Researcher: The target is large ribosomal subunit protein eL30 from Methanosphaerula palustris: MDFNASLRKAIKTGDVLLGQNSTAECIKDGKAQMIVVAANCPSTYRTMLDEQNDVYVHTYEGSSMQLGKACGKPFMVSALAIVNAGESDIISLKRA

The starting antibody Fv, numbered sequentially along each chain, is: VH: QVQLQESGPGLVKPSQTLSLTCSFSGFSLSSDEVAVGWIRQPSGKGLEWLAHIFWVDDKYYNPSLKSRLTISKDTSKNQVSLKITSVTAADTAVYFCARVDIDTGSYDSWGQGTLVTVSS VL: DIQMTQSTSSLSASVGDRVTITCRASQSISSFLNWYQQKPGKAVKLLIYWANNLHSGVPSRFSGSGSGTDYTLTISSLQQEDFATYFCQQMFDEVATFGQGTKLEIK

Structure prediction before any mutation:
Amino acid sequence: MDFNASLRKAIKTGDVLLGQNSTAECIKDGKAQMIVVAANCPSTYRTMLDEQNDVYVHTYEGSSMQLGKACGKPFMVSALAIVNAGESDIISLKRA
Amino acid sequence: QVQLQESGPGLVKPSQTLSLTCSFSGFSLSSDEVAVGWIRQPSGKGLEWLAHIFWVDDKYYNPSLKSRLTISKDTSKNQVSLKITSVTAADTAVYFCARVDIDTGSYDSWGQGTLVTVSS
Amino acid sequence: DIQMTQSTSSLSASVGDRVTITCRASQSISSFLNWYQQKPGKAVKLLIYWANNLHSGVPSRFSGSGSGTDYTLTISSLQQEDFATYFCQQMFDEVATFGQGTKLEIK
């Protein structure tokens, strides 16, 4: 799949929360179907995610600056949570 | 040519809701990957960011004001609106709208601003 | 929240001077830093984006530098039209934050 296109479609048609804080809250609320982290996501944050939840975490092949651009945002995105993929096939990544 | 123009009530009484409209031309919030934001400036003071709204309708607010702010867009009219509830004298300011360009990550085009005075 | 500090609120200079205006972030913002110029009665004007990129139509005497937490705007040879207030602004996170401004005045 074209990951950037699938992500952009999830943002346009689904429910996606951007940022480390929004992602962490989404996990606590049990709403996240999938998490995406940038390749340079801080290791302390990544460890906290792995200890606190069983939700699938996908590592984006790019920096937080590149992930921000992939989301169509002028700011960096280190982590995001997909609550509802909408018309996107991005959830298919969970099926290894 | 990108242009933005603010309009507002000029004078608002305390405790009322302030409503502002940004009318723009030269870009589209439905077909362009951009955002429109609101920034205010009290007399003799600095710039304070309030909110911005992106083409996919996601919204971000100044955390200290979030409970009082609502930003919305009407893409068919090329307009973005901001509402501020429960205004006080502290909300007296010049209010600007501006376009965010995703590629530069900046407010690259600004309106001239509109003065709003909160007075009893 | 990211705080942006311009420690100098007012700065006096003469035409032809080299002027440096500084801006400090409370955390690293990875060059997600913009500079704006404001004159009374005029629309706010973007000067520099991504710390050191000159916006289209801005004179080459303006330049930006810095990284991490510390950023500067430099005017290499001050002109009469450059007397204004200058603001830095971070776009590192979803909350845009401006510095307090530095007013550049005629000496």

Modeller: All structures and binding effects here are computed predictions, not measurements.

Researcher: What does heavy-chain Glu33Gly/light-chain Phe32Leu do?

Modeller: Glu33 forms a salt bridge with target Arg8, and Phe32 rests against target Met65, Phe75 and Met76. The predicted effect is strongly negative. No reliable pose emerges, so the cost of removing the bridge is only a possible explanation.

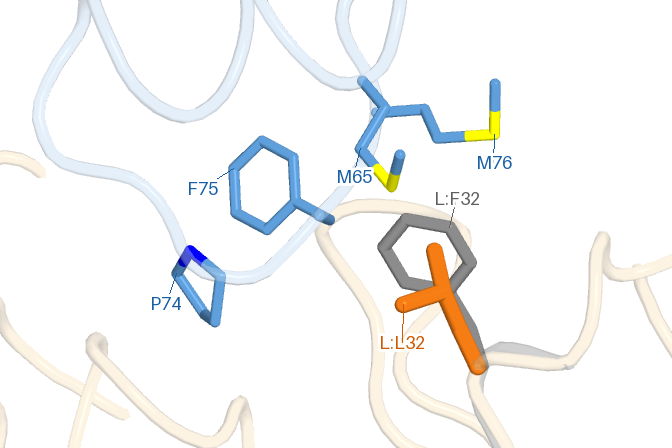
Light-chain Phe32Leu is overlaid on the earlier pose, with the old side chain gray, the new orange, and target Met65, Pro74, Phe75 and Met76 blue. These views use one predicted model apiece and draw its polar contacts as dashes; a bond that most other predictions lack is treated as absent in the text.

Researcher: And heavy-chain Val56Glu/light-chain Asp93Thr?

Modeller: Val56 touches target Lys12, while Asp93 grazes target Phe75. This variant is expected to be a stronger binder and becomes the working design. Glu56 keeps the Lys12 contact and pairs with target Arg8, while Thr93 stays peripheral. An acid probably suits this basic patch, though neither change is tested alone.

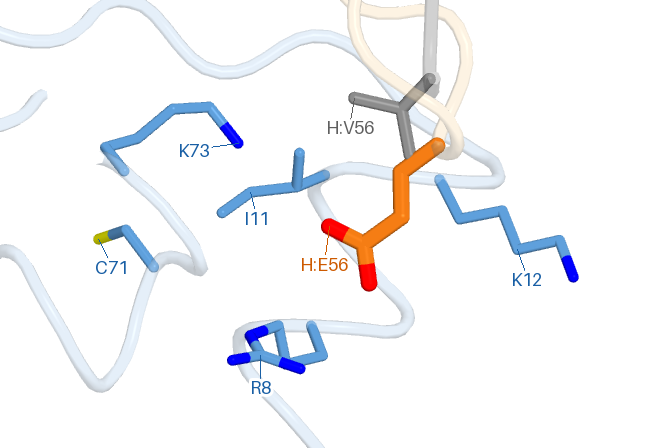
Heavy-chain Val56Glu is shown with target Arg8, Lys12 and Lys73.

Researcher: What about heavy-chain Phe54Leu/light-chain Phe32Thr?

Modeller: Phe54 lies against target Lys73 and Pro74, and Phe32 against target Met65 and Phe75. The predicted effect is negative. Leu54 loses Pro74, Thr32 trades Phe75 for target Met76, and heavy-chain Glu33 loses its salt bridge. Leucine may cover too little of this target loop.

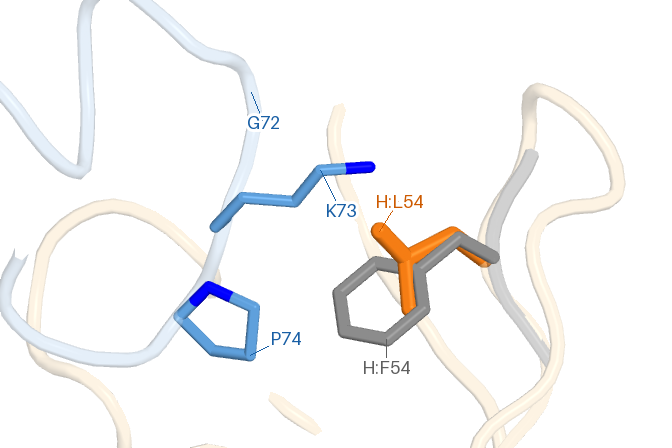
Heavy-chain Phe54Leu appears near target Lys73 and Pro74, with the old binder overlaid on the new pose.

Researcher: And heavy-chain Phe54Trp/light-chain Phe32Ser?

Modeller: The phenylalanines start with those same contacts. Here the predicted effect is positive, making this the working design. Trp54 spans target Lys73, Pro74 and Phe75. Ser32 hardly reaches target Met65, but light-chain Phe92 now meets it, and heavy-chain Trp55 gains target Arg8. The broader ring and these neighboring contacts plausibly outweigh the lost packing.

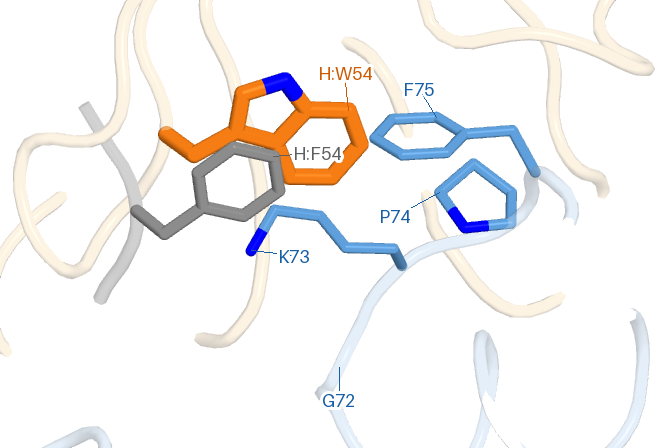
Heavy-chain Phe54Trp is shown with target Lys73, Pro74 and Phe75.

Researcher: How does heavy-chain Gly105Glu/light-chain Glu94Leu fare?

Modeller: Gly105 brushes target Pro74, and Glu94 lies against target Phe75. The variant is expected to be a much weaker binder. Its placement is uncertain, but glutamate may be too large or too charged to sit beside Pro74.

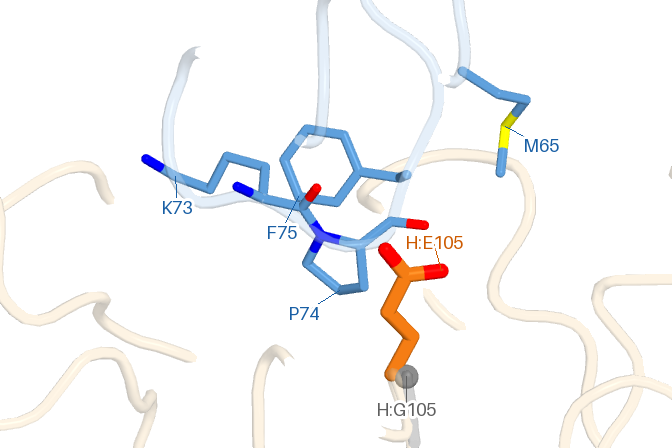
Heavy-chain Gly105Glu is overlaid on the earlier pose near target Met65, Pro74 and Phe75.

Researcher: What about heavy-chain Glu56Tyr/light-chain Glu94Asp?

Modeller: In the working design, Glu56 touches target Ile11 and bridges to target Lys73, while Glu94 meets target Phe75. The predicted effect is strongly negative. Tyr56 contacts target Ile11 and Lys12, Asp94 keeps Phe75, and heavy-chain Trp55 loses target Arg8. The missing charge pair probably contributes.

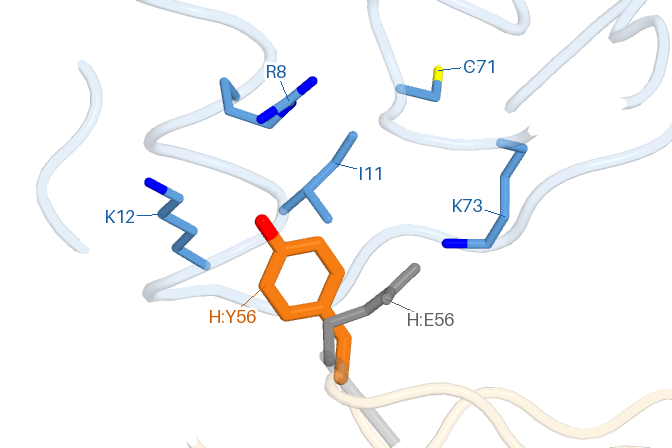
Heavy-chain Glu56Tyr is shown with target Ile11, Lys12 and Lys73.

Researcher: And light-chain Met91Val/Thr93Asn?

Modeller: Met91 sits against target Pro74, while Thr93 skims target Phe75 and Met76. A much weaker binder is expected. There is no dependable pose to interpret, though short, branched valine might fail to reach the proline.

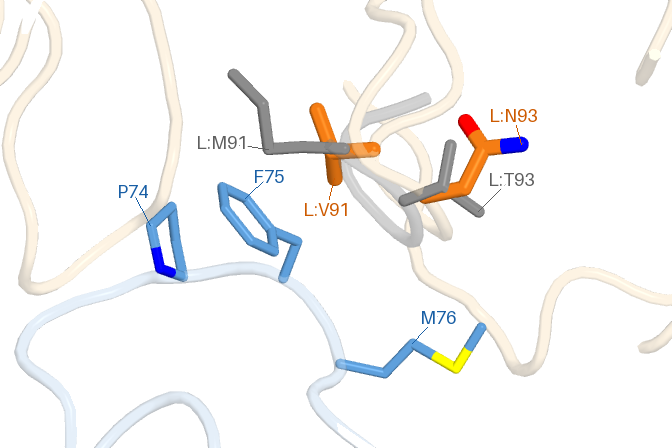
Light-chain Met91Val/Thr93Asn is overlaid on the earlier pose beside target Pro74, Phe75 and Met76.

Researcher: What happens with heavy-chain Trp54Lys/Trp55Tyr?

Modeller: In CDR-H2, Trp54 covers target Lys73 through Phe75. Trp55 touches target Arg8 and Lys12 and hydrogen-bonds to the backbone of target Gly72. The predicted effect is strongly negative, and the complex cannot be modelled confidently. Lysine likely sacrifices aromatic packing while bringing positive charge to an already basic surface.

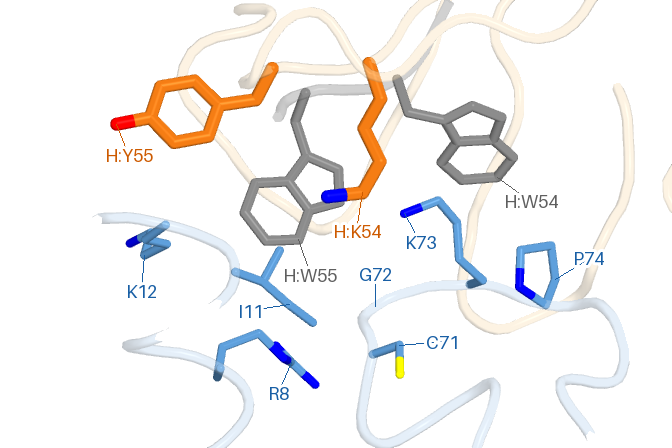
Heavy-chain Trp54Lys/Trp55Tyr is overlaid on the earlier pose near target Arg8, Lys12, Gly72 and Lys73.

Researcher: And heavy-chain Asp58Ile/light-chain Phe92Val?

Modeller: Asp58 forms a salt bridge with target Lys73. Phe92 contacts target Met65 and Met76, sharing a backbone hydrogen bond with the latter. This is expected to be a far weaker binder. Ile58 only grazes target Ile11, and Val92 keeps its Met76 interactions but loses Met65. Lost charge and lost packing could both matter.

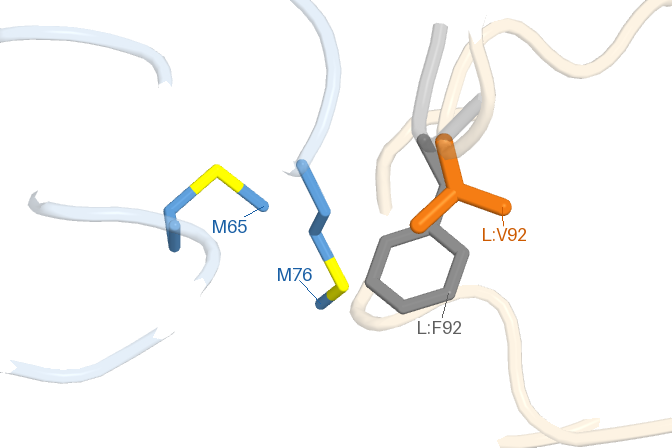
Light-chain Phe92Val is shown with target Met65 and Met76.

Researcher: How about heavy-chain Tyr60Phe/Ile102Met?

Modeller: Tyr60 meets target Phe75, and Ile102, in CDR-H3, lies along target Gly72 through Pro74. The predicted effect is negative. Both replacements keep those contacts, with Phe60 adding target Leu18 and Met102 adding target Lys69, so the contacts do not explain the decline.

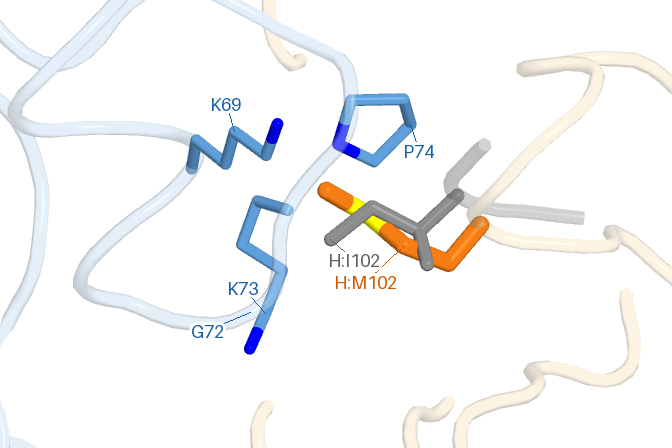
Heavy-chain Ile102Met is shown with target Lys69, Gly72, Lys73 and Pro74.

Researcher: What does heavy-chain His52Tyr/Trp55Gln do?

Modeller: His52 has no consistent partner, whereas Trp55 engages target Arg8, Lys12 and Gly72. The variant is expected to be a much weaker binder. Tyr52 reaches target Phe75, but Gln55 makes no lasting contact, suggesting that the tryptophan's packing and hydrogen bond are hard to replace.

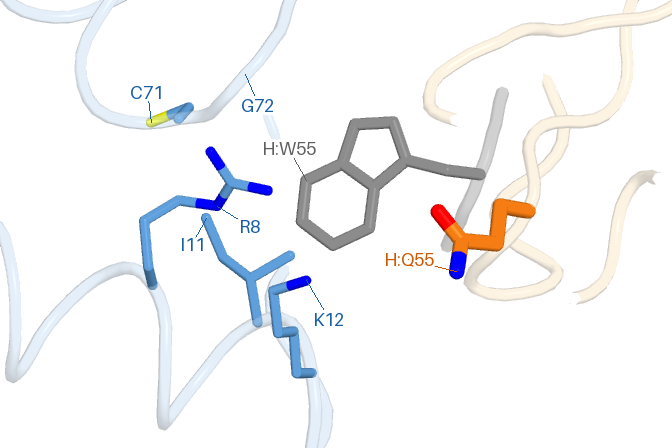
Heavy-chain Trp55Gln is shown with target Arg8, Lys12 and Gly72.

Researcher: And heavy-chain His52Ile/light-chain Glu94Phe?

Modeller: His52 again lacks a steady contact, and Glu94 touches target Phe75. The predicted effect is strongly negative. Ile52 remains unengaged and Phe94 still meets Phe75. Heavy-chain Trp55 loses target Arg8, but the contacts otherwise offer little explanation.

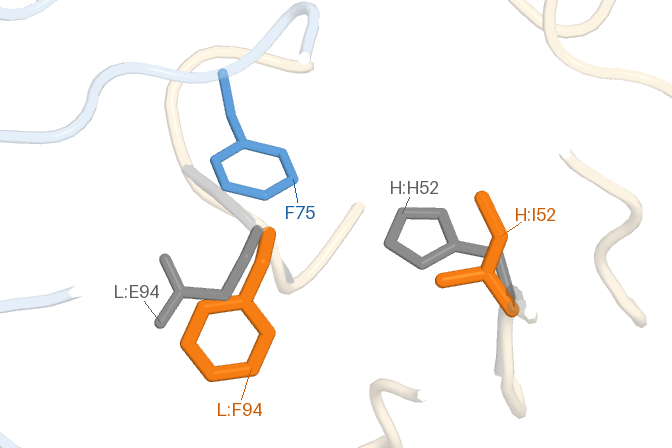
Heavy-chain His52Ile/light-chain Glu94Phe is shown with target Phe75.

Researcher: What about heavy-chain Glu56Asp/Gly105Ala?

Modeller: Glu56 contacts target Ile11 and pairs with target Lys73, while Gly105 skims target Pro74. A stronger binder is expected, and this becomes the working design. Asp56 preserves both interactions, Ala105 still only brushes Pro74, and heavy-chain Trp55 gains packing against target Gly72. Together the changes may allow a closer fit.

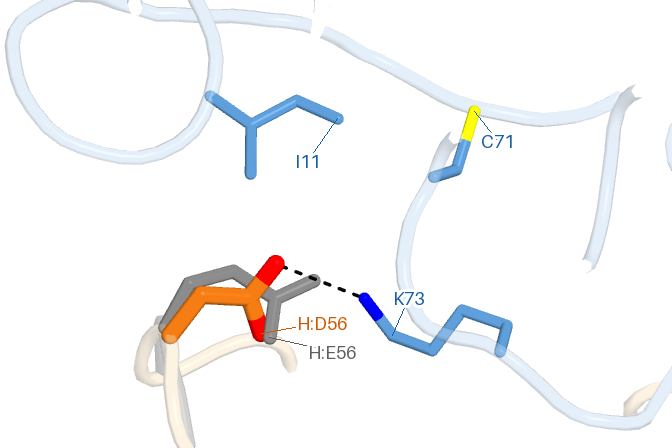
Heavy-chain Glu56Asp is shown with target Ile11, Cys71 and Lys73.

Researcher: And heavy-chain Glu33Asp/Tyr60Leu?

Modeller: Glu33 bridges to target Arg8, and Tyr60 rests on target Phe75. The predicted effect is negative. Both contacts survive, leaving the cause unclear, although a shorter acid or a missing ring could make them less favorable.

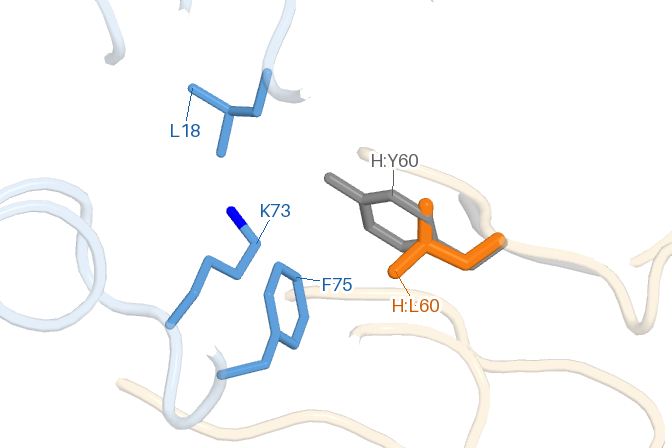
Heavy-chain Tyr60Leu is shown with target Leu18, Lys73 and Phe75.

Researcher: How does heavy-chain Trp54Val/Asp58Ser fare?

Modeller: Trp54 spans target Lys73 through Phe75, and Asp58 pairs with that lysine. This variant is expected to be a far weaker binder. Val54 retains only target Pro74, and Ser58 replaces the salt bridge with a hydrogen bond. New packing from heavy-chain Val100 and Ile102 apparently cannot compensate.

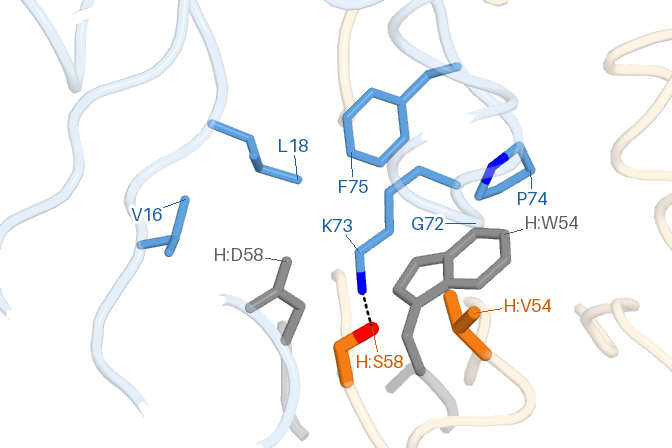
Heavy-chain Trp54Val/Asp58Ser is shown with target Lys73, Pro74 and Phe75.

Researcher: What about heavy-chain Tyr60Leu/Ile102Ala?

Modeller: Tyr60 touches target Phe75, and Ile102 touches target Gly72. The predicted effect is strongly negative. Leu60 keeps Phe75, Ala102 scarcely reaches the target, and heavy-chain Asp58 loses its packing against target Lys73. The other variant carrying Tyr60Leu suffers less, hinting that bulk at 102 matters.

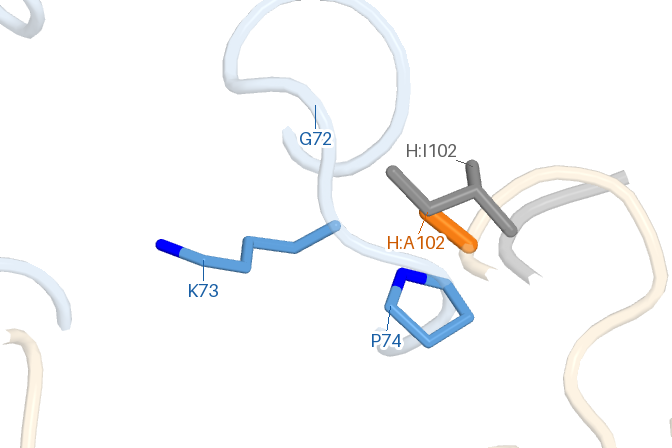
Heavy-chain Ile102Ala is shown with target Gly72, Lys73 and Pro74.

Researcher: Which design ranks best overall?

Modeller: The one carrying heavy-chain Phe54Trp/Val56Asp/Gly105Ala and light-chain Phe32Ser/Asp93Thr. Its interface is confidently modelled, and it is expected to be a much stronger binder than the start: VH: QVQLQESGPGLVKPSQTLSLTCSFSGFSLSSDEVAVGWIRQPSGKGLEWLAHIWWDDDKYYNPSLKSRLTISKDTSKNQVSLKITSVTAADTAVYFCARVDIDTASYDSWGQGTLVTVSS VL: DIQMTQSTSSLSASVGDRVTITCRASQSISSSLNWYQQKPGKAVKLLIYWANNLHSGVPSRFSGSGSGTDYTLTISSLQQEDFATYFCQQMFTEVATFGQGTKLEIK

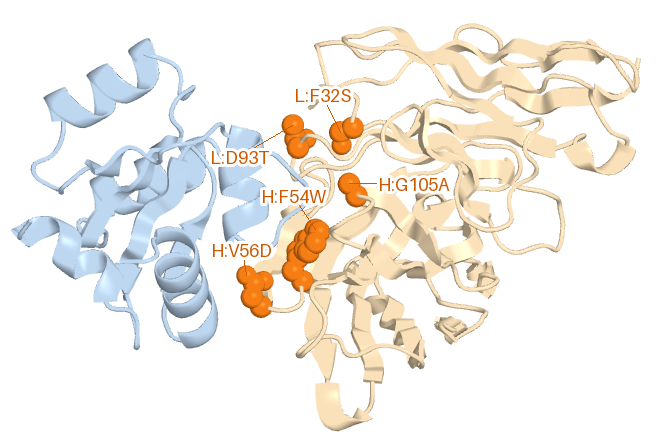
The final complex shows the target in pale blue and the binder in pale orange, with side chains that differ from the start as orange spheres.

Researcher: What does this target want from a binder?

Modeller: The predictions favor broad packing around the target loop from Gly72 to Met76, with acids meeting the nearby basic residues. Because changes come in pairs, individual preferences remain inferences.

On the heavy chain, they favor tryptophans at 54 and 55, Tyr60 against target Phe75, Ile102 beside target Gly72, and a small residue at 105. Heavy-chain Asp56 and Asp58 pair with target Lys73, Glu33 with target Arg8, and the unvaried Asp103 with target Lys69.

On the light chain, they favor Met91 on target Pro74, Phe92 across target Met65 and Met76, and Glu94 beside target Phe75. Light-chain position 32 can be small, at least alongside heavy-chain Trp54.

The predictions disfavor shrinking the central hydrophobic side chains, removing the acids, or adding positive charge near target Lys73.